The target is a bacterial SnoaL-like domain-containing protein: MNRATFDDYIARFNARDASAFEDYIADDMEMLNGALRFTGVAGMKDHYQNKIWPDFDERLNPLRFIGNDAHVAIEMRTEFEALADNPDTLFGAVRKGEMFVYHGLIMYDLRDGRFTKIQVAYNSFTNIKLDGTEIEMGLPH

The starting binder is a nanobody, numbered sequentially along its chain: DVQLQASGGGSVQAGGSLRLSCVASQNLNRFALMGWYRQVPGSQRERVALIADDSKYYAGSVEGRFTISRDNAKNSIYLQMNNLKPEDSAVYYCRAAFFVEYWGQGTQVTVSS

Predicted complex (target, then binder):
Amino acid sequence: MNRATFDDYIARFNARDASAFEDYIADDMEMLNGALRFTGVAGMKDHYQNKIWPDFDERLNPLRFIGNDAHVAIEMRTEFEALADNPDTLFGAVRKGEMFVYHGLIMYDLRDGRFTKIQVAYNSFTNIKLDGTEIEMGLPH
Amino acid sequence: DVQLQASGGGSVQAGGSLRLSCVASQNLNRFALMGWYRQVPGSQRERVALIADDSKYYAGSVEGRFTISRDNAKNSIYLQMNNLKPEDSAVYYCRAAFFVEYWGQGTQVTVSS
């Protein structure tokens, strides 16, 4: 997968366009993201449409990219902006506009232009409060 | 590999009290959110009480009657339920979350009039 094709997936992901999962995710895709485990297009839709996107505007930013027909590897910075005051999110109680920032690496395995495995490794996860105070949240292991 | 074990349910008359306990298999400091939810058969699971590092949340129907607390040394959260009403009868589930969520198996609370 070249950068331009990967950037199409990312642009659609960042627009919260779940039809991108139908185009880029294999039915047998494995997600390995800390303790998070799920499979396929159905797993992607359930996680993002039901658990993340209702509460956060998630923006995945590739910083570095290496790709071929079998693999994509990125360094990433992912931002989560809270859409409303909410006492009950996967990241805890939040105020509208609070930010959470992941920094790390993602490995994608490919078959016929579709992701068959997505593996995430984190360097940091930081909560940025409305006043600019930064709190290291730790990693979910 | 995180396990939550809920206990302390039972039968009580209206106006009575119960204390629910939830023990985690790991340190509570790894979670951004913990809490109690309840479900009556045929209904959606509803929020009862939540605890984060610096804040607590209560559903309006239980505020002033229920108190959530945590004990990090015992890897436990608690729900003190006072002045119980028949409407409080449900299966109570504890939950812990930080990106991934974990649920206890539940404990039955039955309040008779």

All structures here, and all gains, losses and ties in binding, are computed rather than measured.

The first variant, Y57L/R95K, is predicted to bind far worse than the starting design, which remains the running best. Before the change, the binder's Tyr57 in CDR2 rests against target Pro87, and Arg95 in CDR3 forms a salt bridge with target Asp88. Leucine removes a flat ring, and lysine keeps the charge but changes its geometry. The variant cannot be placed reliably on the target, and neither mutation can be singled out.

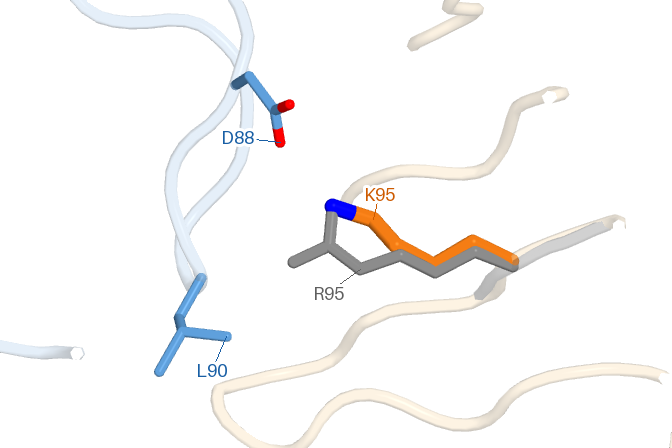
R95K is laid onto the earlier design's pose near target Asp88 and Leu90, with the old side chain gray, the new one orange and target residues blue. Here and below, any dashes link polar atoms that lie close in one sampled model; only those that persist from model to model count as bonds in the text.

With L33V/F99W, predicted binding is greatly improved, and this variant becomes the running best. In CDR3, Phe99 lies against target Asn33, Leu36, His47, Phe91 and Pro140. Trp99 keeps Phe91 and a backbone-to-backbone hydrogen bond with target Leu90, but its other partners are now target Phe80, Tyr102 and Phe125. The broad indole plausibly suits this aromatic cluster. In CDR1, Val33 retains the contact with target Asp88 and adds Gly92. The binder's Arg47 also reaches target Pro87, while Arg95 loses its salt bridge. This comparison cannot divide the gain between the mutations.

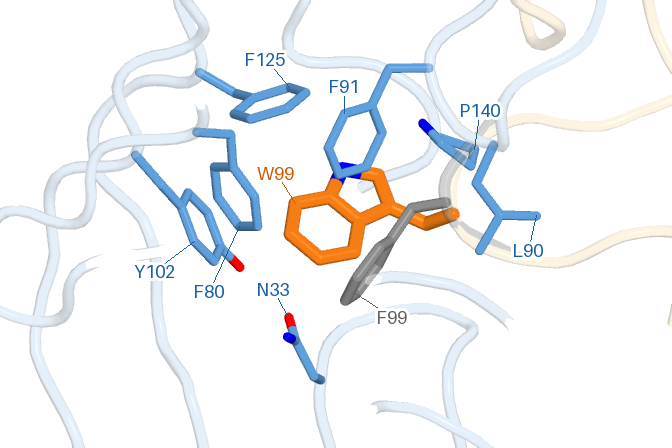
F99W is shown among target residues including Phe80, Phe91, Tyr102 and Phe125.

A32K/V33I leaves predicted binding about the same and is not kept. In CDR1, the small Ala32 touches target Phe91, whereas the long Lys32 lies against Met137. Ile33 only grazes the target loop that Val33 meets at Asp88 and Gly92. Elsewhere, salt bridges form from binder Arg95 to target Asp88 and from binder Glu101 to target Lys51, so gains and losses may cancel.

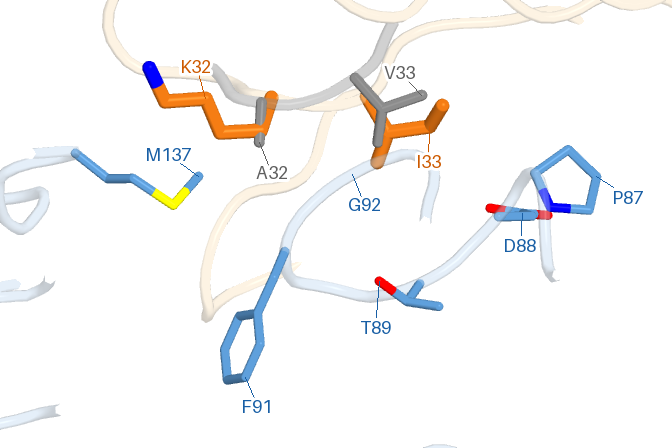
A32K and V33I are shown with target residues including Asp88, Phe91, Gly92 and Met137.

The predicted effect of N29L/R95Q is strongly negative, and the running best stands. Asn29 in CDR1 has no stable contact with the target, and Arg95 only brushes target Asp88 and Leu90. No dependable complex emerges for the variant. Removing a positive charge near Asp88 could matter, as could a change in the shape of CDR1, but such light contacts do not explain the loss.

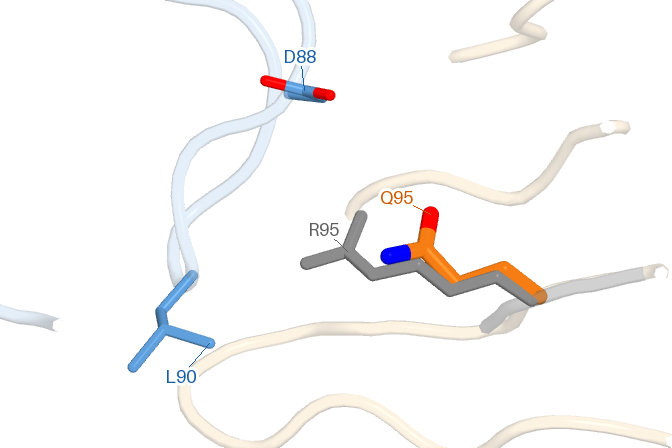
R95Q is overlaid on the earlier design's pose beside target Asp88 and Leu90.

Y57F makes little difference to predicted binding, so tyrosine stays. The binder's Phe57 sits against target Pro87 just as Tyr57 does. Aromatic faces pair well with proline rings, and the tie suggests that the hydroxyl adds little here.

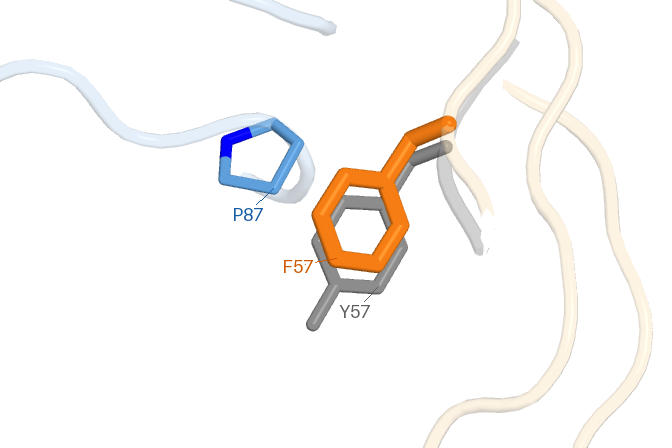
Y57F is shown next to target Pro87.

L50F is predicted to bind worse and is set aside. Both side chains at this CDR2 position contact target Pro87 and Asp88, but their neighbors fare differently. With Phe50, binder Val33 loses target Asp88 and Gly92, and binder Arg47 loses Pro87. New contacts from binder Ala52 and Asp53 to target Ala93, and a restored Arg95 salt bridge, do not make up the difference. The larger ring may shift how the target loop sits against the binder.

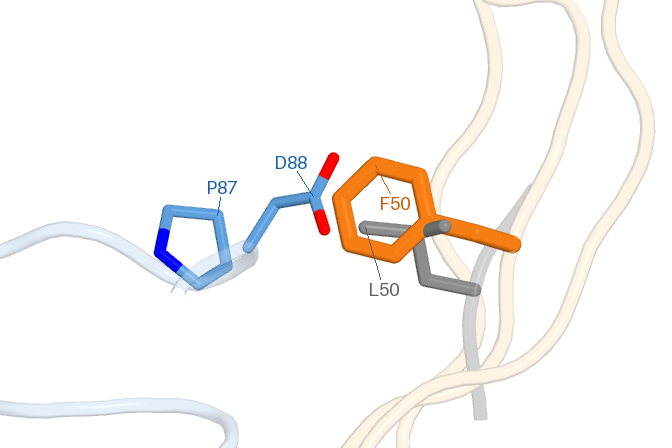
L50F is shown with target Pro87 and Asp88.

When R95K is made alone, predicted binding is essentially unchanged, and arginine is retained. Lys95 forms a salt bridge with target Asp88, which Arg95 only skirts, and binder Glu101 gains target Leu90. Against this, Val33 loses target Asp88 and Arg47 loses target Pro87. The tolerance for lysine casts suspicion on Y57L in the first variant, although the surrounding sequence has since changed.

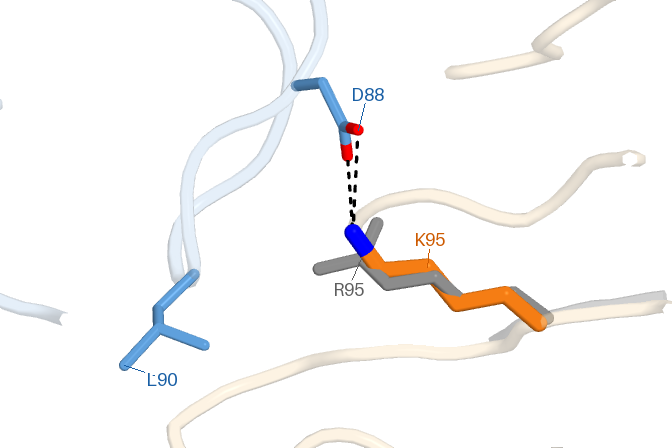
R95K is shown with target Asp88 and Leu90.

The CDR2 variant A52S/K56T is predicted to bind better and becomes the running best. Ala52 lightly touches target Ala93, and Ser52 lightly touches both Gly92 and Ala93. Neither Lys56 nor Thr56 holds a lasting contact with the target. Serine brings a small hydrogen-bonding group near the target's loop backbone, which may help, but the contacts change too little to explain the gain or assign it to either mutation.

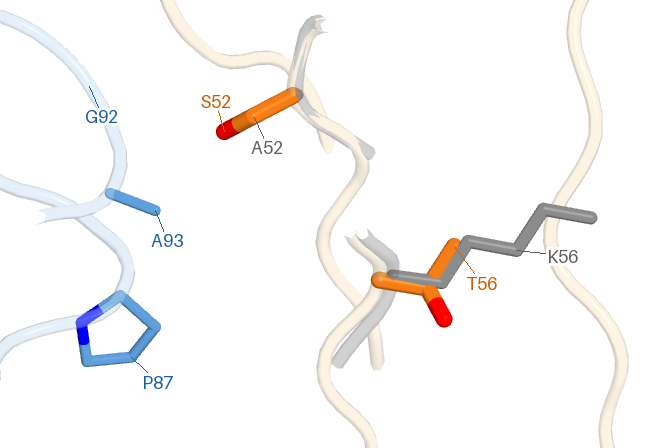
A52S and K56T are shown with target Pro87, Gly92 and Ala93.

Predicted binding for L50H/F98V is sharply reduced, and the variant is discarded. Leu50 lies against target Pro87 and Asp88, while Phe98 in CDR3 spans target Phe91, Phe125, Met137 and His141. Histidine puts a polar ring in place of an aliphatic side chain, and valine offers much less reach and surface than phenylalanine. Either could be harmful, and there is no trustworthy model of the complex to distinguish them.

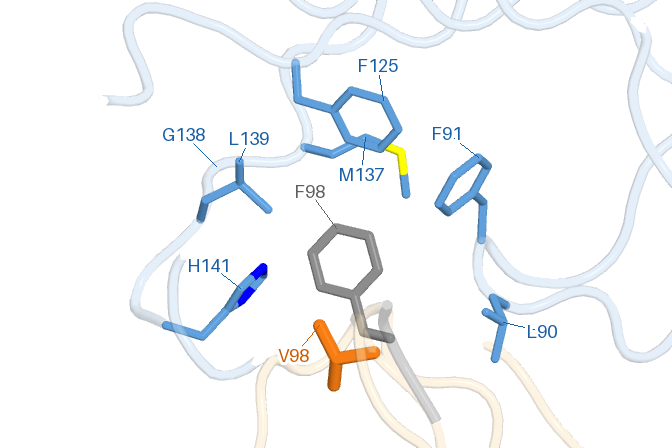
F98V is laid onto the earlier design's pose among target residues including Phe91, Phe125, Met137 and His141.

R95V/F98Y is also predicted to bind far worse, leaving the running best in place. Valine replaces the long, charged side chain near target Asp88 with a short, branched one. Tyrosine adds a hydroxyl to the ring that faces the largely nonpolar patch around target Phe91, Phe125 and Met137. The variant has no reliable placement, so it is unclear which change does the damage.

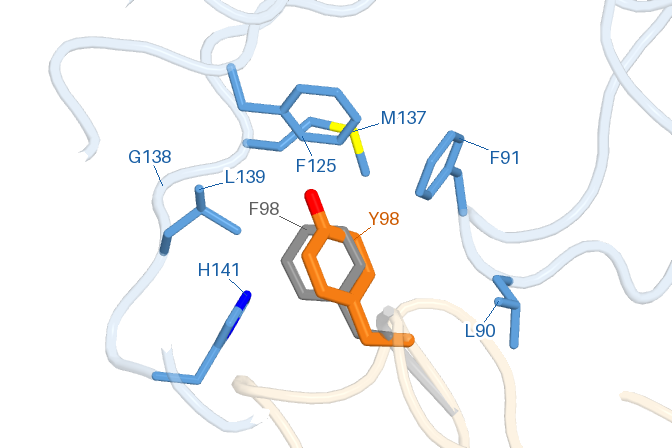
F98Y is overlaid on the earlier design's pose near target Phe91, Phe125, Met137 and His141.

L50D has a large negative predicted effect and is rejected. The binder's Leu50 supplies a nonpolar surface to target Pro87 and Asp88. Aspartate would remove that surface and bring a negative charge close to Asp88. Repulsion and lost packing are likely causes, though the variant yields no convincing complex in which to check them.

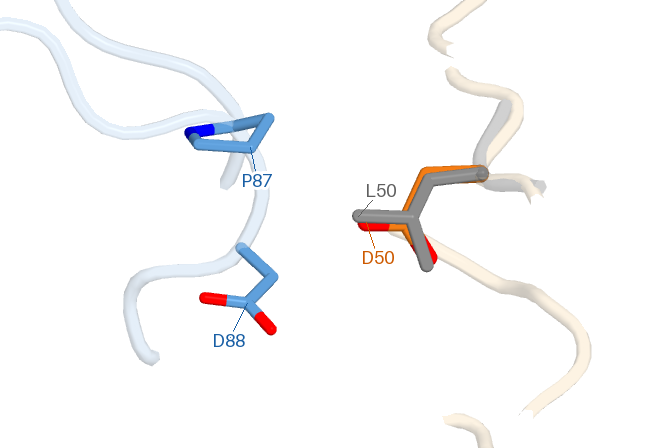
L50D is laid onto the earlier design's pose beside target Pro87 and Asp88.

D53G improves predicted binding and is carried forward in the running best. Neither Asp53 nor Gly53 makes a persistent contact with the target, but the adjacent Ser52 now settles against target Gly92 and Ala93. Glycine permits backbone angles that other residues disfavor, so it may let CDR2 fit more closely. Removal of the negative charge could also contribute.

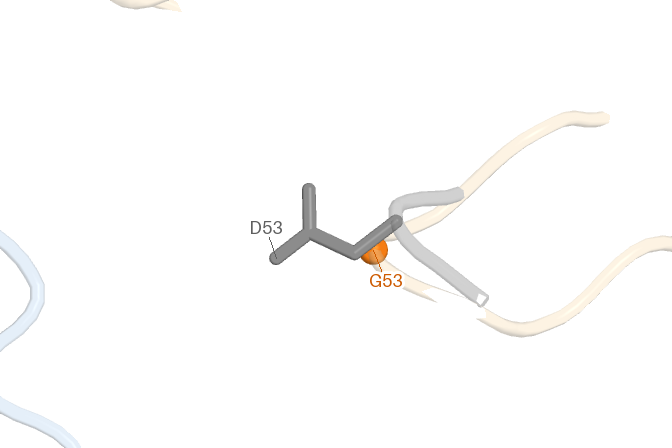
D53G is shown with no target residue close enough to be drawn.

With V100P, the nanobody is predicted to bind far worse, and valine stays. Val100 in CDR3 makes nonpolar contact with target Ala35 and Leu36. Proline is also nonpolar, but it restricts the backbone and lacks an amide hydrogen. It may distort the loop right beside Trp99, whose backbone bonds to target Leu90. This remains an inference, since the variant's position on the target is uncertain.

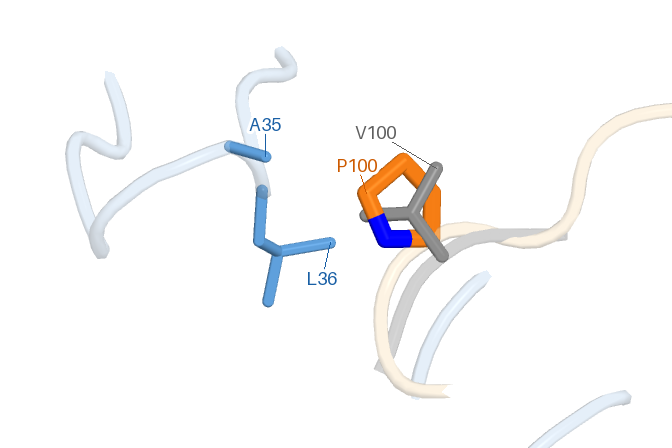
V100P is overlaid on the earlier design's pose with target Ala35 and Leu36.

R95L reduces predicted binding and is not adopted. Arg95 lies at the edge of contact with target Asp88 and Leu90; Leu95 grazes only Asp88, while binder Glu101 picks up Leu90. These marginal contacts do not explain the loss.

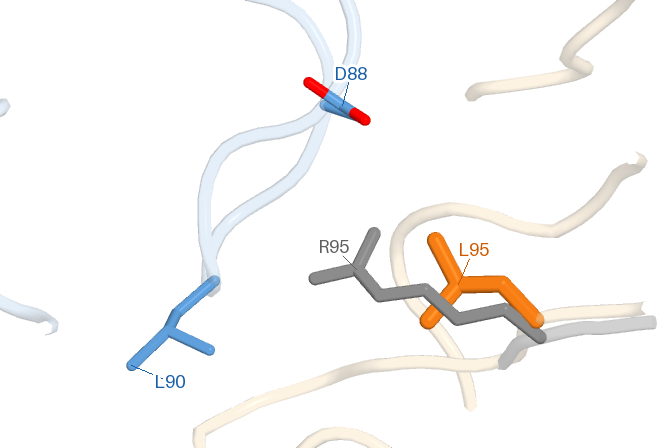
R95L is shown beside target Asp88 and Leu90.

After Y102N, predicted binding is much as before, and the mutation is not kept. The binder's Tyr102, at the end of CDR3, only brushes target Ala35, and asparagine makes no stable contact. This peripheral ring appears to contribute little.

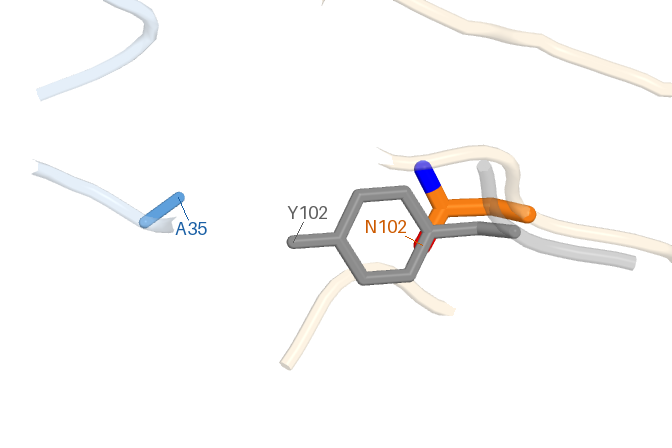
Y102N on the binder is shown with target Ala35.

The predicted effect of R95Y/F98Y is roughly neutral, so the running best is unchanged. Tyr95 makes only glancing contact with target Asp88. Tyr98 keeps target Phe125, Met137 and Pro140, loses Phe91, and forms a hydrogen bond to the backbone of Gly138. Binder Trp99 trades target Tyr102 for Pro140. A charge at position 95 is thus dispensable in this combination, perhaps because the new hydrogen bond compensates. The result also points toward valine as the problem in R95V/F98Y, although that variant lacks Gly53.

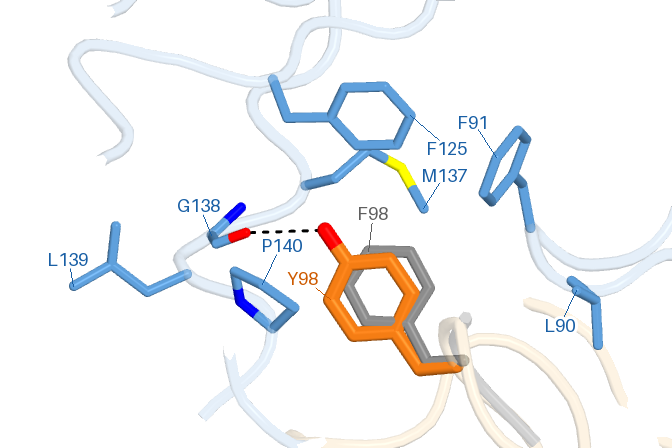
F98Y is shown among target residues including Phe91, Phe125, Met137, Gly138 and Pro140.

Y57F, now made alongside the binder's Ser52, Gly53 and Thr56, again leaves predicted binding about the same and is not retained. Either ring rests on target Pro87, so the hydroxyl seems just as dispensable in the altered CDR2.

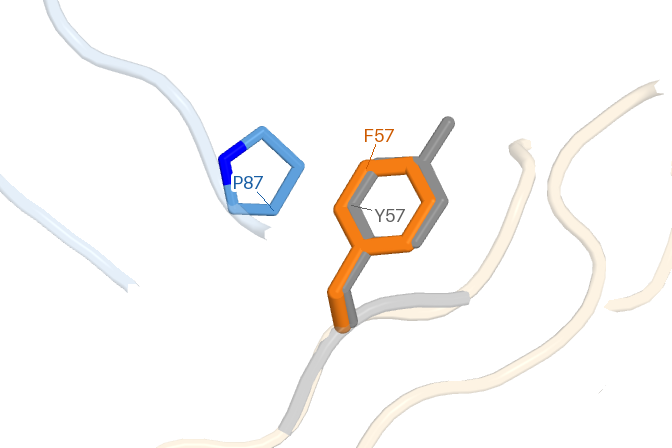
Y57F is shown beside target Pro87.

The reversion W99F is predicted to bind worse, so tryptophan stays. Phe99 preserves the backbone hydrogen bond to target Leu90 and the contact with Phe91, but gives up target Phe80, Tyr102 and Phe125 for Asn33, Leu36 and Pro140. This single mutation isolates a benefit of tryptophan, probably its reach into the aromatic cluster, while leaving the contribution of Val33 unresolved.

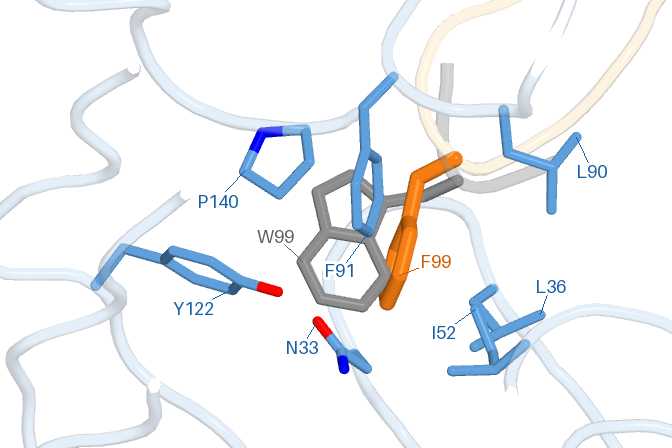
W99F is shown among target residues including Asn33, Leu36, Leu90, Phe91 and Pro140.

The best design overall carries L33V/A52S/D53G/K56T/F99W and is predicted to bind far better than the start, with a confidently modelled interface: DVQLQASGGGSVQAGGSLRLSCVASQNLNRFAVMGWYRQVPGSQRERVALISGDSTYYAGSVEGRFTISRDNAKNSIYLQMNNLKPEDSAVYYCRAAFWVEYWGQGTQVTVSS

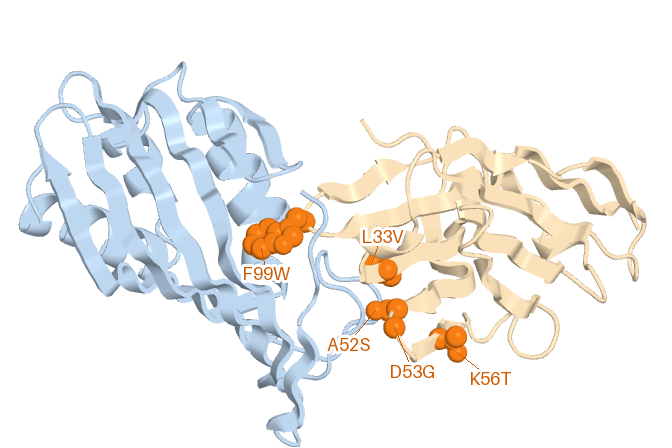
The final complex is shown with the target pale blue, the binder pale orange and the side chains that differ from the start as orange spheres.

Against this target, the predictions favor a binder with a hydrophobic CDR3. Tryptophan at position 99 meets target Phe80, Phe91, Tyr102 and Phe125 while its backbone bonds to Leu90. An aromatic ring at 98 covers target Phe125, Met137 and Pro140, and valine at 100 meets target Ala35 and Leu36.

They also favor a close fit around the target loop from Pro87 to Ala93. Framework residues Tyr37 and Arg47, which are never varied, hold target Asp88 by a hydrogen bond and a salt bridge, respectively. Leucine at binder position 50 and either tyrosine or phenylalanine at 57 cover target Pro87, while Ala32 and Val33 line the loop with some tolerance for change. Glycine is favored at 53, beside a Ser52 that hydrogen-bonds to the backbone of target Ala93 in the final model. Arginine and lysine serve about equally at 95, and tyrosine is tolerated there together with Tyr98.

The predictions disfavor aspartate or phenylalanine at binder position 50, leucine at 95, phenylalanine at 99 and proline at 100. Histidine at 50, leucine at 29 or 57, glutamine or valine at 95 and valine at 98 are also suspect, though each appears only in a pair of mutations.